The target is a HIT domain-containing protein from an Actinomycetes bacterium: MPDECLFCKLVREGEHVGKTDGFVAIRDANPKAETHLLVLPERHVDTFRDVAAFPPHEAKRMLDFVAETARDAGLSDYRVVVNVGERAGQTIFHLHWHVLGGRVSGMPV

The starting binder is a nanobody, numbered sequentially along its chain: QVQLVETGGGLVQPGGSLRLSCTASGFTIRYVQMTWYRQAPGKQRELVAVISRSGRYTNYTDSVRGRFTISRDNTKNMVYLQMNSLKPEDTAVYYCNVEPLTSWGQGTQVTVSS

A model of the two together, with the target as the first chain:
Amino acid sequence: MPDECLFCKLVREGEHVGKTDGFVAIRDANPKAETHLLVLPERHVDTFRDVAAFPPHEAKRMLDFVAETARDAGLSDYRVVVNVGERAGQTIFHLHWHVLGGRVSGMPV
Amino acid sequence: QVQLVETGGGLVQPGGSLRLSCTASGFTIRYVQMTWYRQAPGKQRELVAVISRSGRYTNYTDSVRGRFTISRDNTKNMVYLQMNSLKPEDTAVYYCNVEPLTSWGQGTQVTVSS
């Protein structure tokens, strides 16, 4: 896998805080809040613009898993953020949802 | 194994130039923003330059703007830092990194002195 995306590699080899069929949750390595988790598909999809790549049942599962990830982390109030494109602060082009809870120290970029 | 290796440092006189290279292995850089940092003796590591995955958008810390240019070659899996008009305050170990990594390479030493 010499040309593998870094997030694809983390999904396959990394430590997960949660998992469902086709999606994982991991900790953000550079947290911007007291709790900062990432939810991402196992398959490589570049951006939120490409969500048509998911069948309806997988798209629903993704949304449900974002909410479940926040709930399982003990968050009653939280922010869910998806950055779309370089100018909007997307730094890693593998679709991922930020889940931010507690005191937020900055906007995820 | 994920690895970033920095090369191209050296000893130069004030006003000189150097070109640093960052070679990535174990992953492709084409999906990620890449960053150069530096750390001078006794100081915290500081951001120097950032380049978007496409190379279209770059930004620099104020002290190097106009003198340093970050670039990338996704086909070679490399990132570069062209450093012109070097000053003694640019003396530091320079590192490349990518946001999800928490470990750092050995860096490359840049020393600017008479």

Nothing here has been tested at the bench; all structures and binding effects are computed predictions.

## Trial 1

With p.Gln33Asn in CDR1 and p.Val98Leu in CDR3, predicted binding is weaker, so the starting sequence remains the working design. Asn33 keeps the backbone pairing with target Thr91 and adds a hydrogen bond to the target's Gln90 backbone. Leu98 trades target Leu6 for Ile92. Meanwhile, binder Glu99 loses its hydrogen bond to Thr91 and binder Pro100 leaves target Phe7, which may outweigh the new bond.

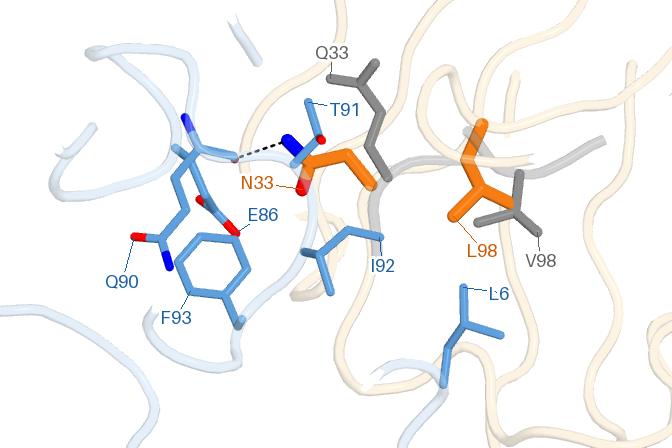
The edits p.Gln33Asn and p.Val98Leu near target Leu6, Gln90, Thr91 and Ile92, with old side chains gray, new ones orange and target residues blue. Throughout, dashed lines are the polar contacts of just the one model drawn; the text goes by what most predictions agree on, which may be fewer bonds.

## Trial 2

Combining p.Phe27Lys and p.Tyr31Met in CDR1 makes predicted binding much weaker, and both are dropped. The variant has no reliable modelled placement. Previously, Phe27 lay against target Leu6, while Tyr31 touched target Cys5, His44 and Phe93 and paired with the Phe93 backbone. Losing both rings probably strips away important nonpolar packing.

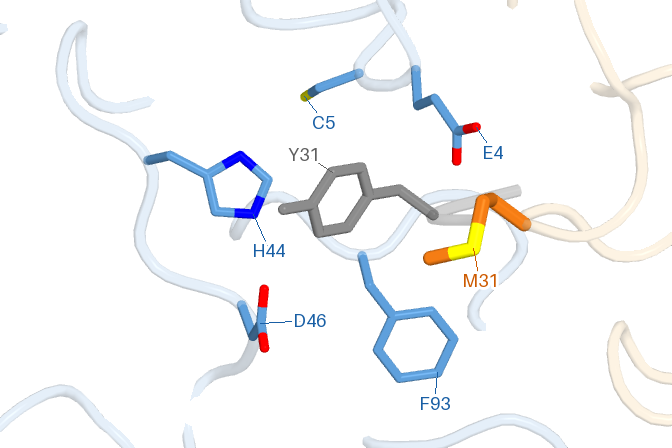
The edit p.Tyr31Met with target Cys5, His44 and Phe93.

## Trial 3

The pair p.Gln33Glu (CDR1) and p.Pro100Ala (CDR3) gives stronger predicted binding and enters the working design. Glu33 meets target Thr91 just as glutamine did. Ala100 keeps target Phe7 but gives up Leu6 and Ile92, and binder Val98 also leaves Leu6. Binder Glu99 no longer sits close to target Asp28, so relief of like-charge repulsion may contribute, though neither edit can be credited alone.

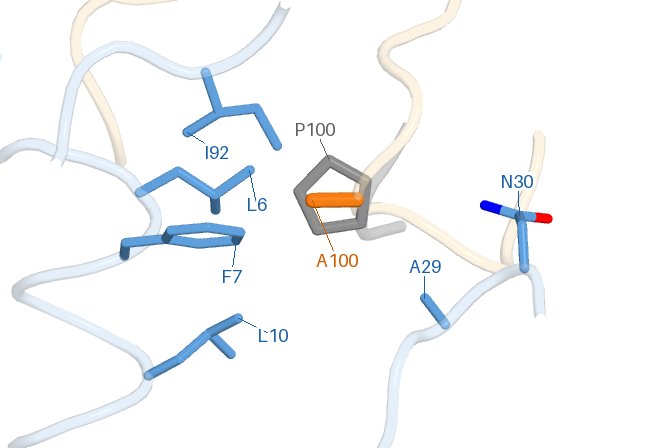
The edit p.Pro100Ala with target Leu6, Phe7 and Ile92.

## Trial 4

Predicted binding is much weaker with p.Ser52Arg (CDR2) and p.Leu101Phe (CDR3), and neither is kept. Ser52 hydrogen-bonded to the side chain of target Glu86; Arg52 bonds to its backbone instead, forming no salt bridge despite the opposite charges. Binder Arg53 and Tyr57 stop packing against Glu86, suggesting that arginine crowds the loop. Phe101 touches target Leu6, as leucine did.

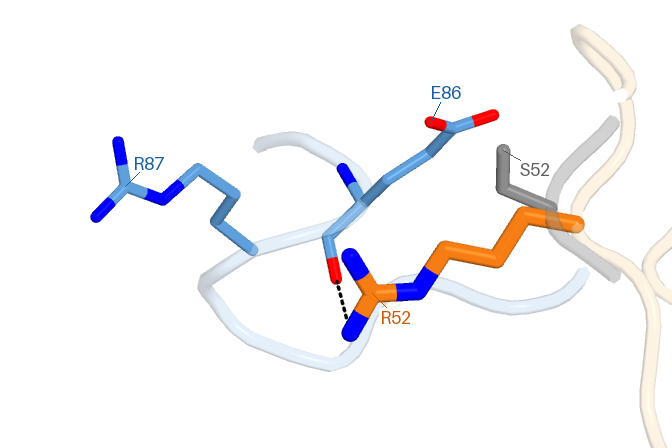
The edit p.Ser52Arg with target Glu86 and Arg87.

## Trial 5

The edits p.Phe27Glu (CDR1) and p.Tyr57Leu (CDR2) leave predicted binding much weaker, so the working design stands. No dependable complex emerges to show what replaces Phe27 on target Leu6, or Tyr57 on target Glu86 and Arg87. As with lysine earlier, a charge at position 27 seems a poor partner for leucine.

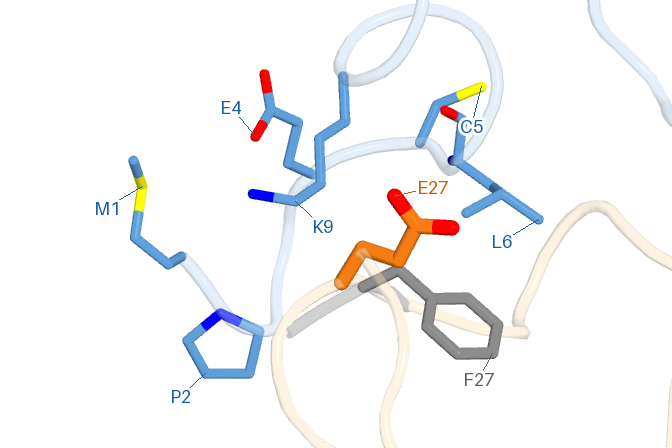
The edit p.Phe27Glu, overlaid on the earlier design's pose, with target Glu4, Leu6 and Lys9.

## Trial 6

Together, p.Ser54Gly (CDR2) and p.Leu101Glu (CDR3) weaken predicted binding and are set aside. Ser54 bonded to target Glu86 through both backbone and hydroxyl, whereas glycine only grazes it, and binder Arg53 loses its packing there too. Glu101 gives up target Leu6 without finding a stable partner. Either loss could explain the result.

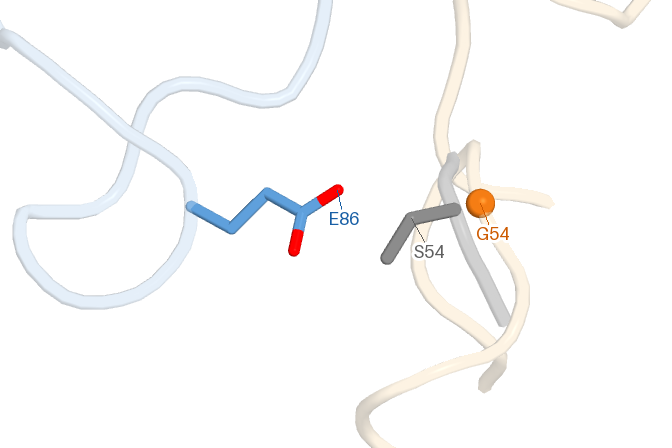
The edit p.Ser54Gly with target Glu86.

## Trial 7

For p.Tyr31Gln plus p.Val32Trp, both in CDR1, predicted binding is much weaker, and the pair is discarded. The variant cannot be placed with confidence. Glutamine removes the ring that rested on target Cys5, His44 and Phe93, and tryptophan may be too large where valine met target Ile92.

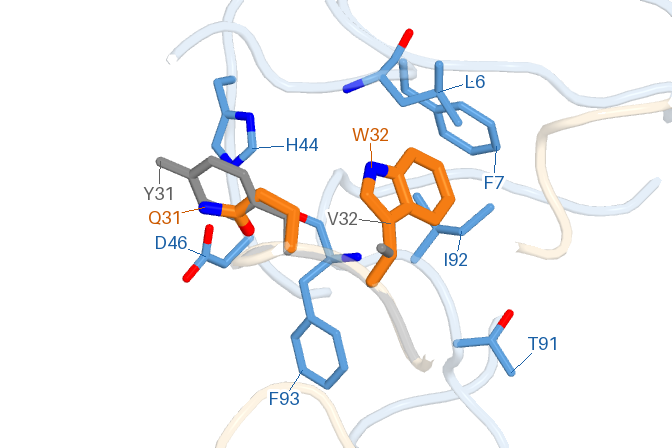
The edits p.Tyr31Gln and p.Val32Trp, overlaid on the earlier design's pose, with target His44, Ile92 and Phe93.

## Trial 8

Two CDR2 edits, p.Arg53His and p.Arg56Leu, strengthen predicted binding and are carried forward. His53 gives up arginine's salt bridge with target Asp46 but adds a side-chain hydrogen bond to target Glu86, keeping the backbone bond and the packing on Glu86 and Phe93. Arg56 only brushed Glu86, and Leu56 makes no lasting contact. The new bond may help, but the edits' contributions cannot be separated.

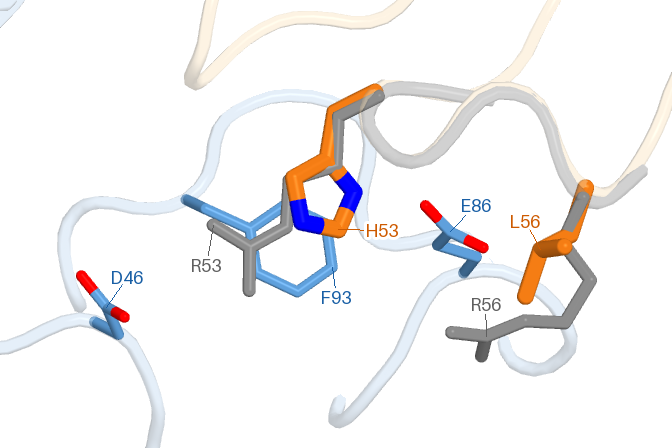
The edits p.Arg53His and p.Arg56Leu with target Asp46, Glu86 and Phe93.

## Trial 9

With p.Ser52Asn (CDR2) and p.Thr102Tyr (CDR3), predicted binding becomes much weaker; the working design is unchanged. Both positions keep their partners, Asn52 bonding to target Glu86 and Tyr102 resting on target Ala29. Binder His53, however, loses its hydrogen bonds and packing with Glu86. As in trial 4, a larger residue at 52 may be displacing its neighbor.

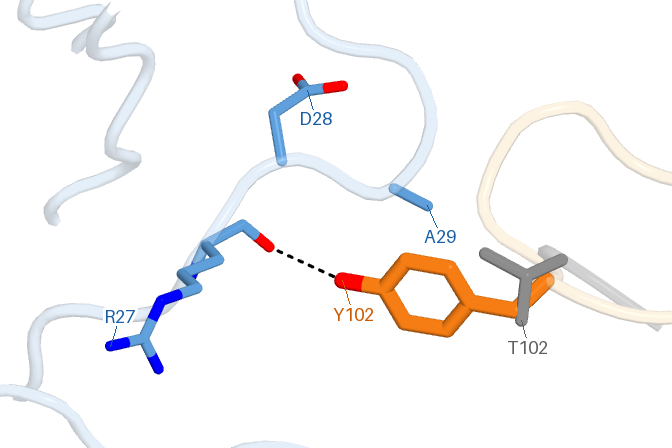
The edit p.Thr102Tyr with target Arg27, Asp28 and Ala29.

## Trial 10

Much weaker predicted binding follows p.Ser54Met (CDR2) and p.Glu99His (CDR3), so neither stays. Methionine loses both of serine's hydrogen bonds to target Glu86. His99 keeps the backbone bond to target Asn30 and packs against it, but forfeits the salt bridge that Glu99 makes with target Lys32. Polar pairings thus disappear from two loops at once, a plausible cause.

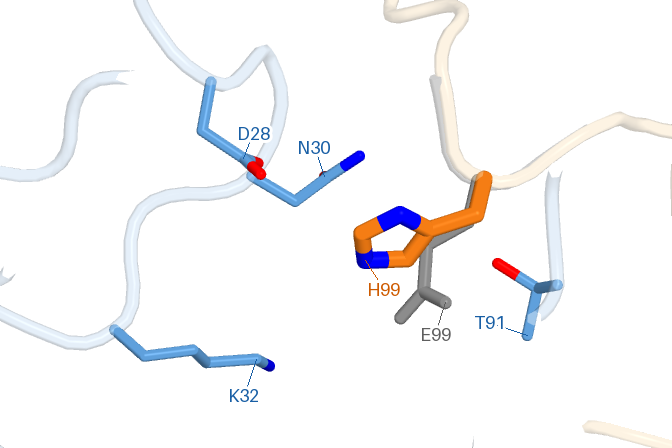
The edit p.Glu99His with target Asp28, Asn30 and Lys32.

## Trial 11

Pairing p.Gly26Val (CDR1) with p.Tyr57Leu (CDR2) yields stronger predicted binding, and both join the working design. Valine packs against target Lys9, which glycine hardly reached, while binder Val2 loses that contact. Leu57 preserves tyrosine's packing on target Glu86 and Arg87. The gain comes despite binder His53 losing its backbone bond and packing with Glu86. Since Leu57 is accommodated here, Glu27 looks the likelier problem in trial 5.

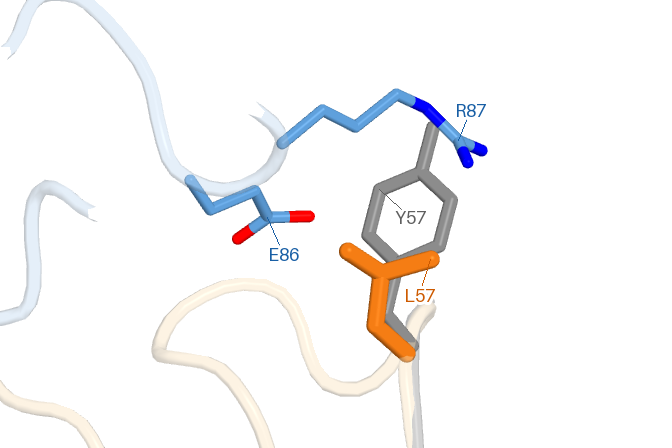
The edit p.Tyr57Leu with target Glu86 and Arg87.

## Trial 12

Predicted binding is about the same with p.Val26Ile (CDR1) and p.Thr102Gly (CDR3), and they are not adopted. Isoleucine meets target Lys9 as valine does. Gly102 all but loses target Ala29, while binder Leu101 gains a backbone hydrogen bond to target Asn30, perhaps compensating.

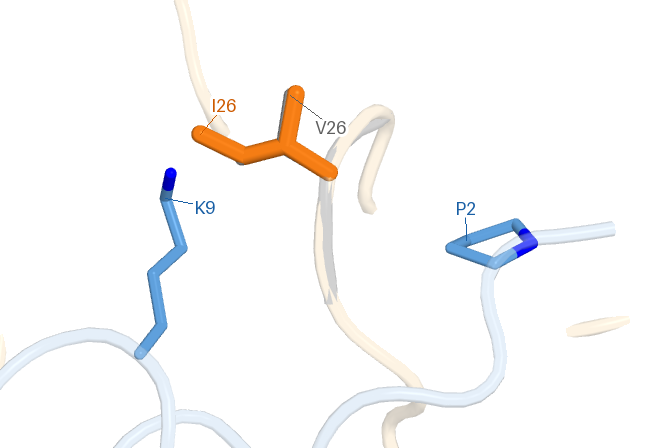
The edit p.Val26Ile with target Pro2 and Lys9.

## Trial 13

The combination of p.Ser54Ala (CDR2) and p.Leu101Phe (CDR3) makes predicted binding much weaker and is rejected. Ala54 keeps the backbone bond to target Glu86 but lacks the hydroxyl for the side-chain bond, and binder His53 regaining its backbone bond and packing there does not compensate. Phe101 still touches target Leu6. The missing hydroxyl is a reasonable suspect, though Phe101 also featured in trial 4 and may share the blame.

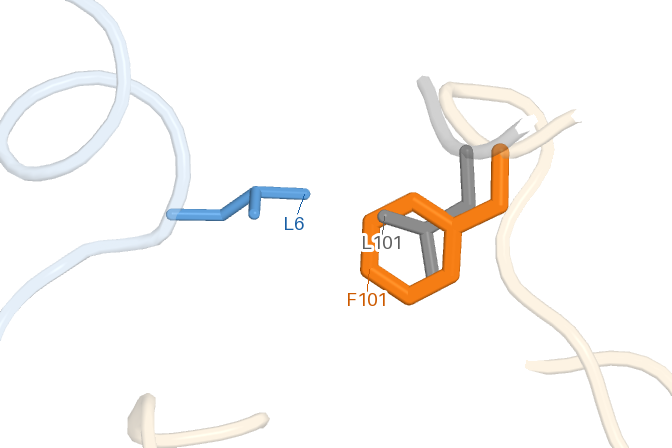
The edit p.Leu101Phe with target Leu6.

## Trial 14

Making p.Tyr31Phe (CDR1) and p.Leu101Ile (CDR3) leaves predicted binding essentially level, so the working design stays. Phe31 reproduces tyrosine's contacts with target Cys5, His44 and Phe93, including the backbone pairing, and Ile101 keeps target Leu6. Alongside the methionine and glutamine variants, this suggests that the ring at 31 matters more than its hydroxyl.

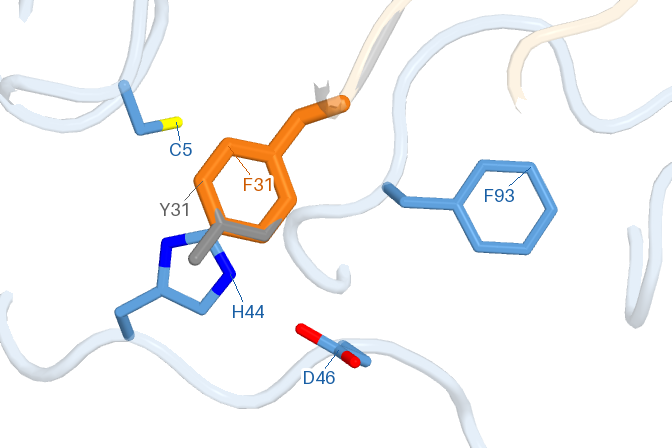
The edit p.Tyr31Phe with target Cys5, His44 and Phe93.

## Trial 15

With p.Val32Leu (CDR1) and p.His53Arg (CDR2), predicted binding barely moves, and neither is retained. Leu32 reaches target Leu6 as well as Ile92. Arg53 restores the salt bridge to target Asp46, keeps Phe93, and bonds to Glu86 through its backbone instead of its side chain. These gains may be offset by binder Glu99 again approaching target Asp28 and binder Thr28 losing its packing on target Glu4.

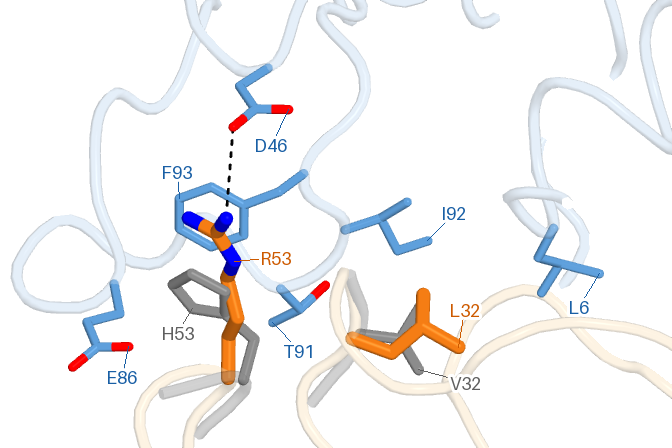
The edits p.His53Arg and p.Val32Leu with target Leu6, Asp46, Glu86, Ile92 and Phe93.

## Trial 16

The edits p.Phe27Tyr (CDR1) and p.Leu57Ser (CDR2) produce much weaker predicted binding and are left out. Tyr27 still lies on target Leu6, and binder Val2 gains target Leu6 and Lys9. Ser57, however, loses target Arg87 and scarcely reaches Glu86. That lost packing is the most visible explanation, although a cost from tyrosine's hydroxyl cannot be excluded.

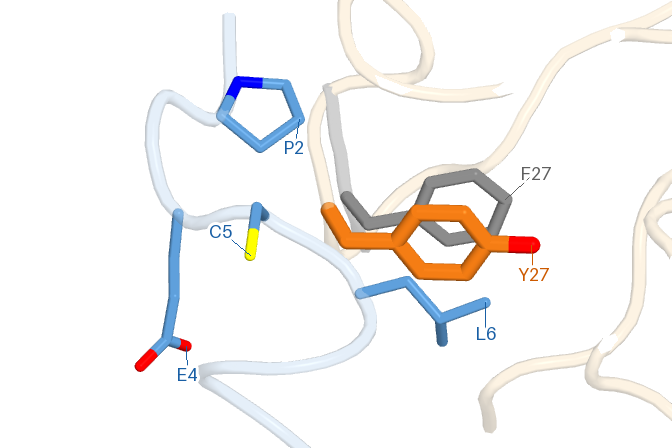
The edit p.Phe27Tyr with target Glu4, Cys5 and Leu6.

## What the predictions favor

The best design is the one from trial 11, carrying p.Gly26Val, p.Gln33Glu, p.Arg53His, p.Arg56Leu, p.Tyr57Leu and p.Pro100Ala. Its interface is modelled with confidence, and its predicted binding is much stronger than the starting nanobody's.

Its sequence is: QVQLVETGGGLVQPGGSLRLSCTASVFTIRYVEMTWYRQAPGKQRELVAVISHSGLLTNYTDSVRGRFTISRDNTKNMVYLQMNSLKPEDTAVYYCNVEALTSWGQGTQVTVSS

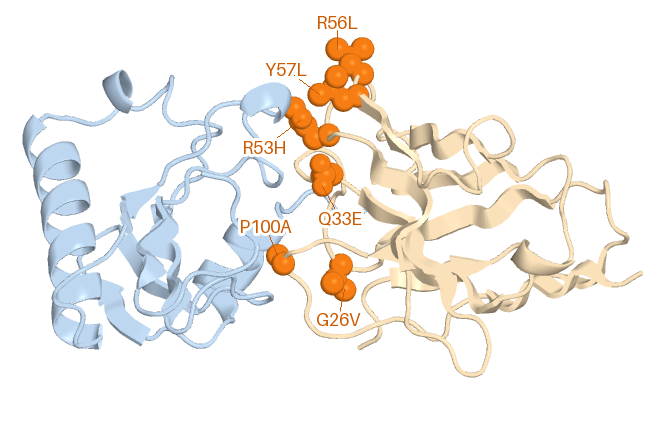
The final complex, with the target pale blue, the binder pale orange and side chains that differ from the start as orange spheres.

In CDR1, the predictions favor phenylalanine at 27 against target Leu6, an aromatic ring at 31 against target Cys5, His44 and Phe93, and moderately sized aliphatic residues at 26 and 32 against target Lys9 and Ile92. Binder positions 28, 31 and 33 add backbone pairing with target Glu4, Phe93 and Thr91.

CDR2 centers on target Glu86. It does best with small serines at 52 and 54, histidine or arginine at 53, and enough bulk at 57, such as leucine, to reach target Arg87. In CDR3, the favored arrangement is Glu99 paired with target Lys32 and clear of Asp28, Ala100 on target Phe7, and leucine or isoleucine at 101 on target Leu6.

Because the edits came in pairs, the warnings are inferences: avoid charge at 27, loss of the ring at 31, tryptophan at 32, larger residues at 52, loss of the hydroxyl at 54, serine at 57, and phenylalanine or glutamate at 101.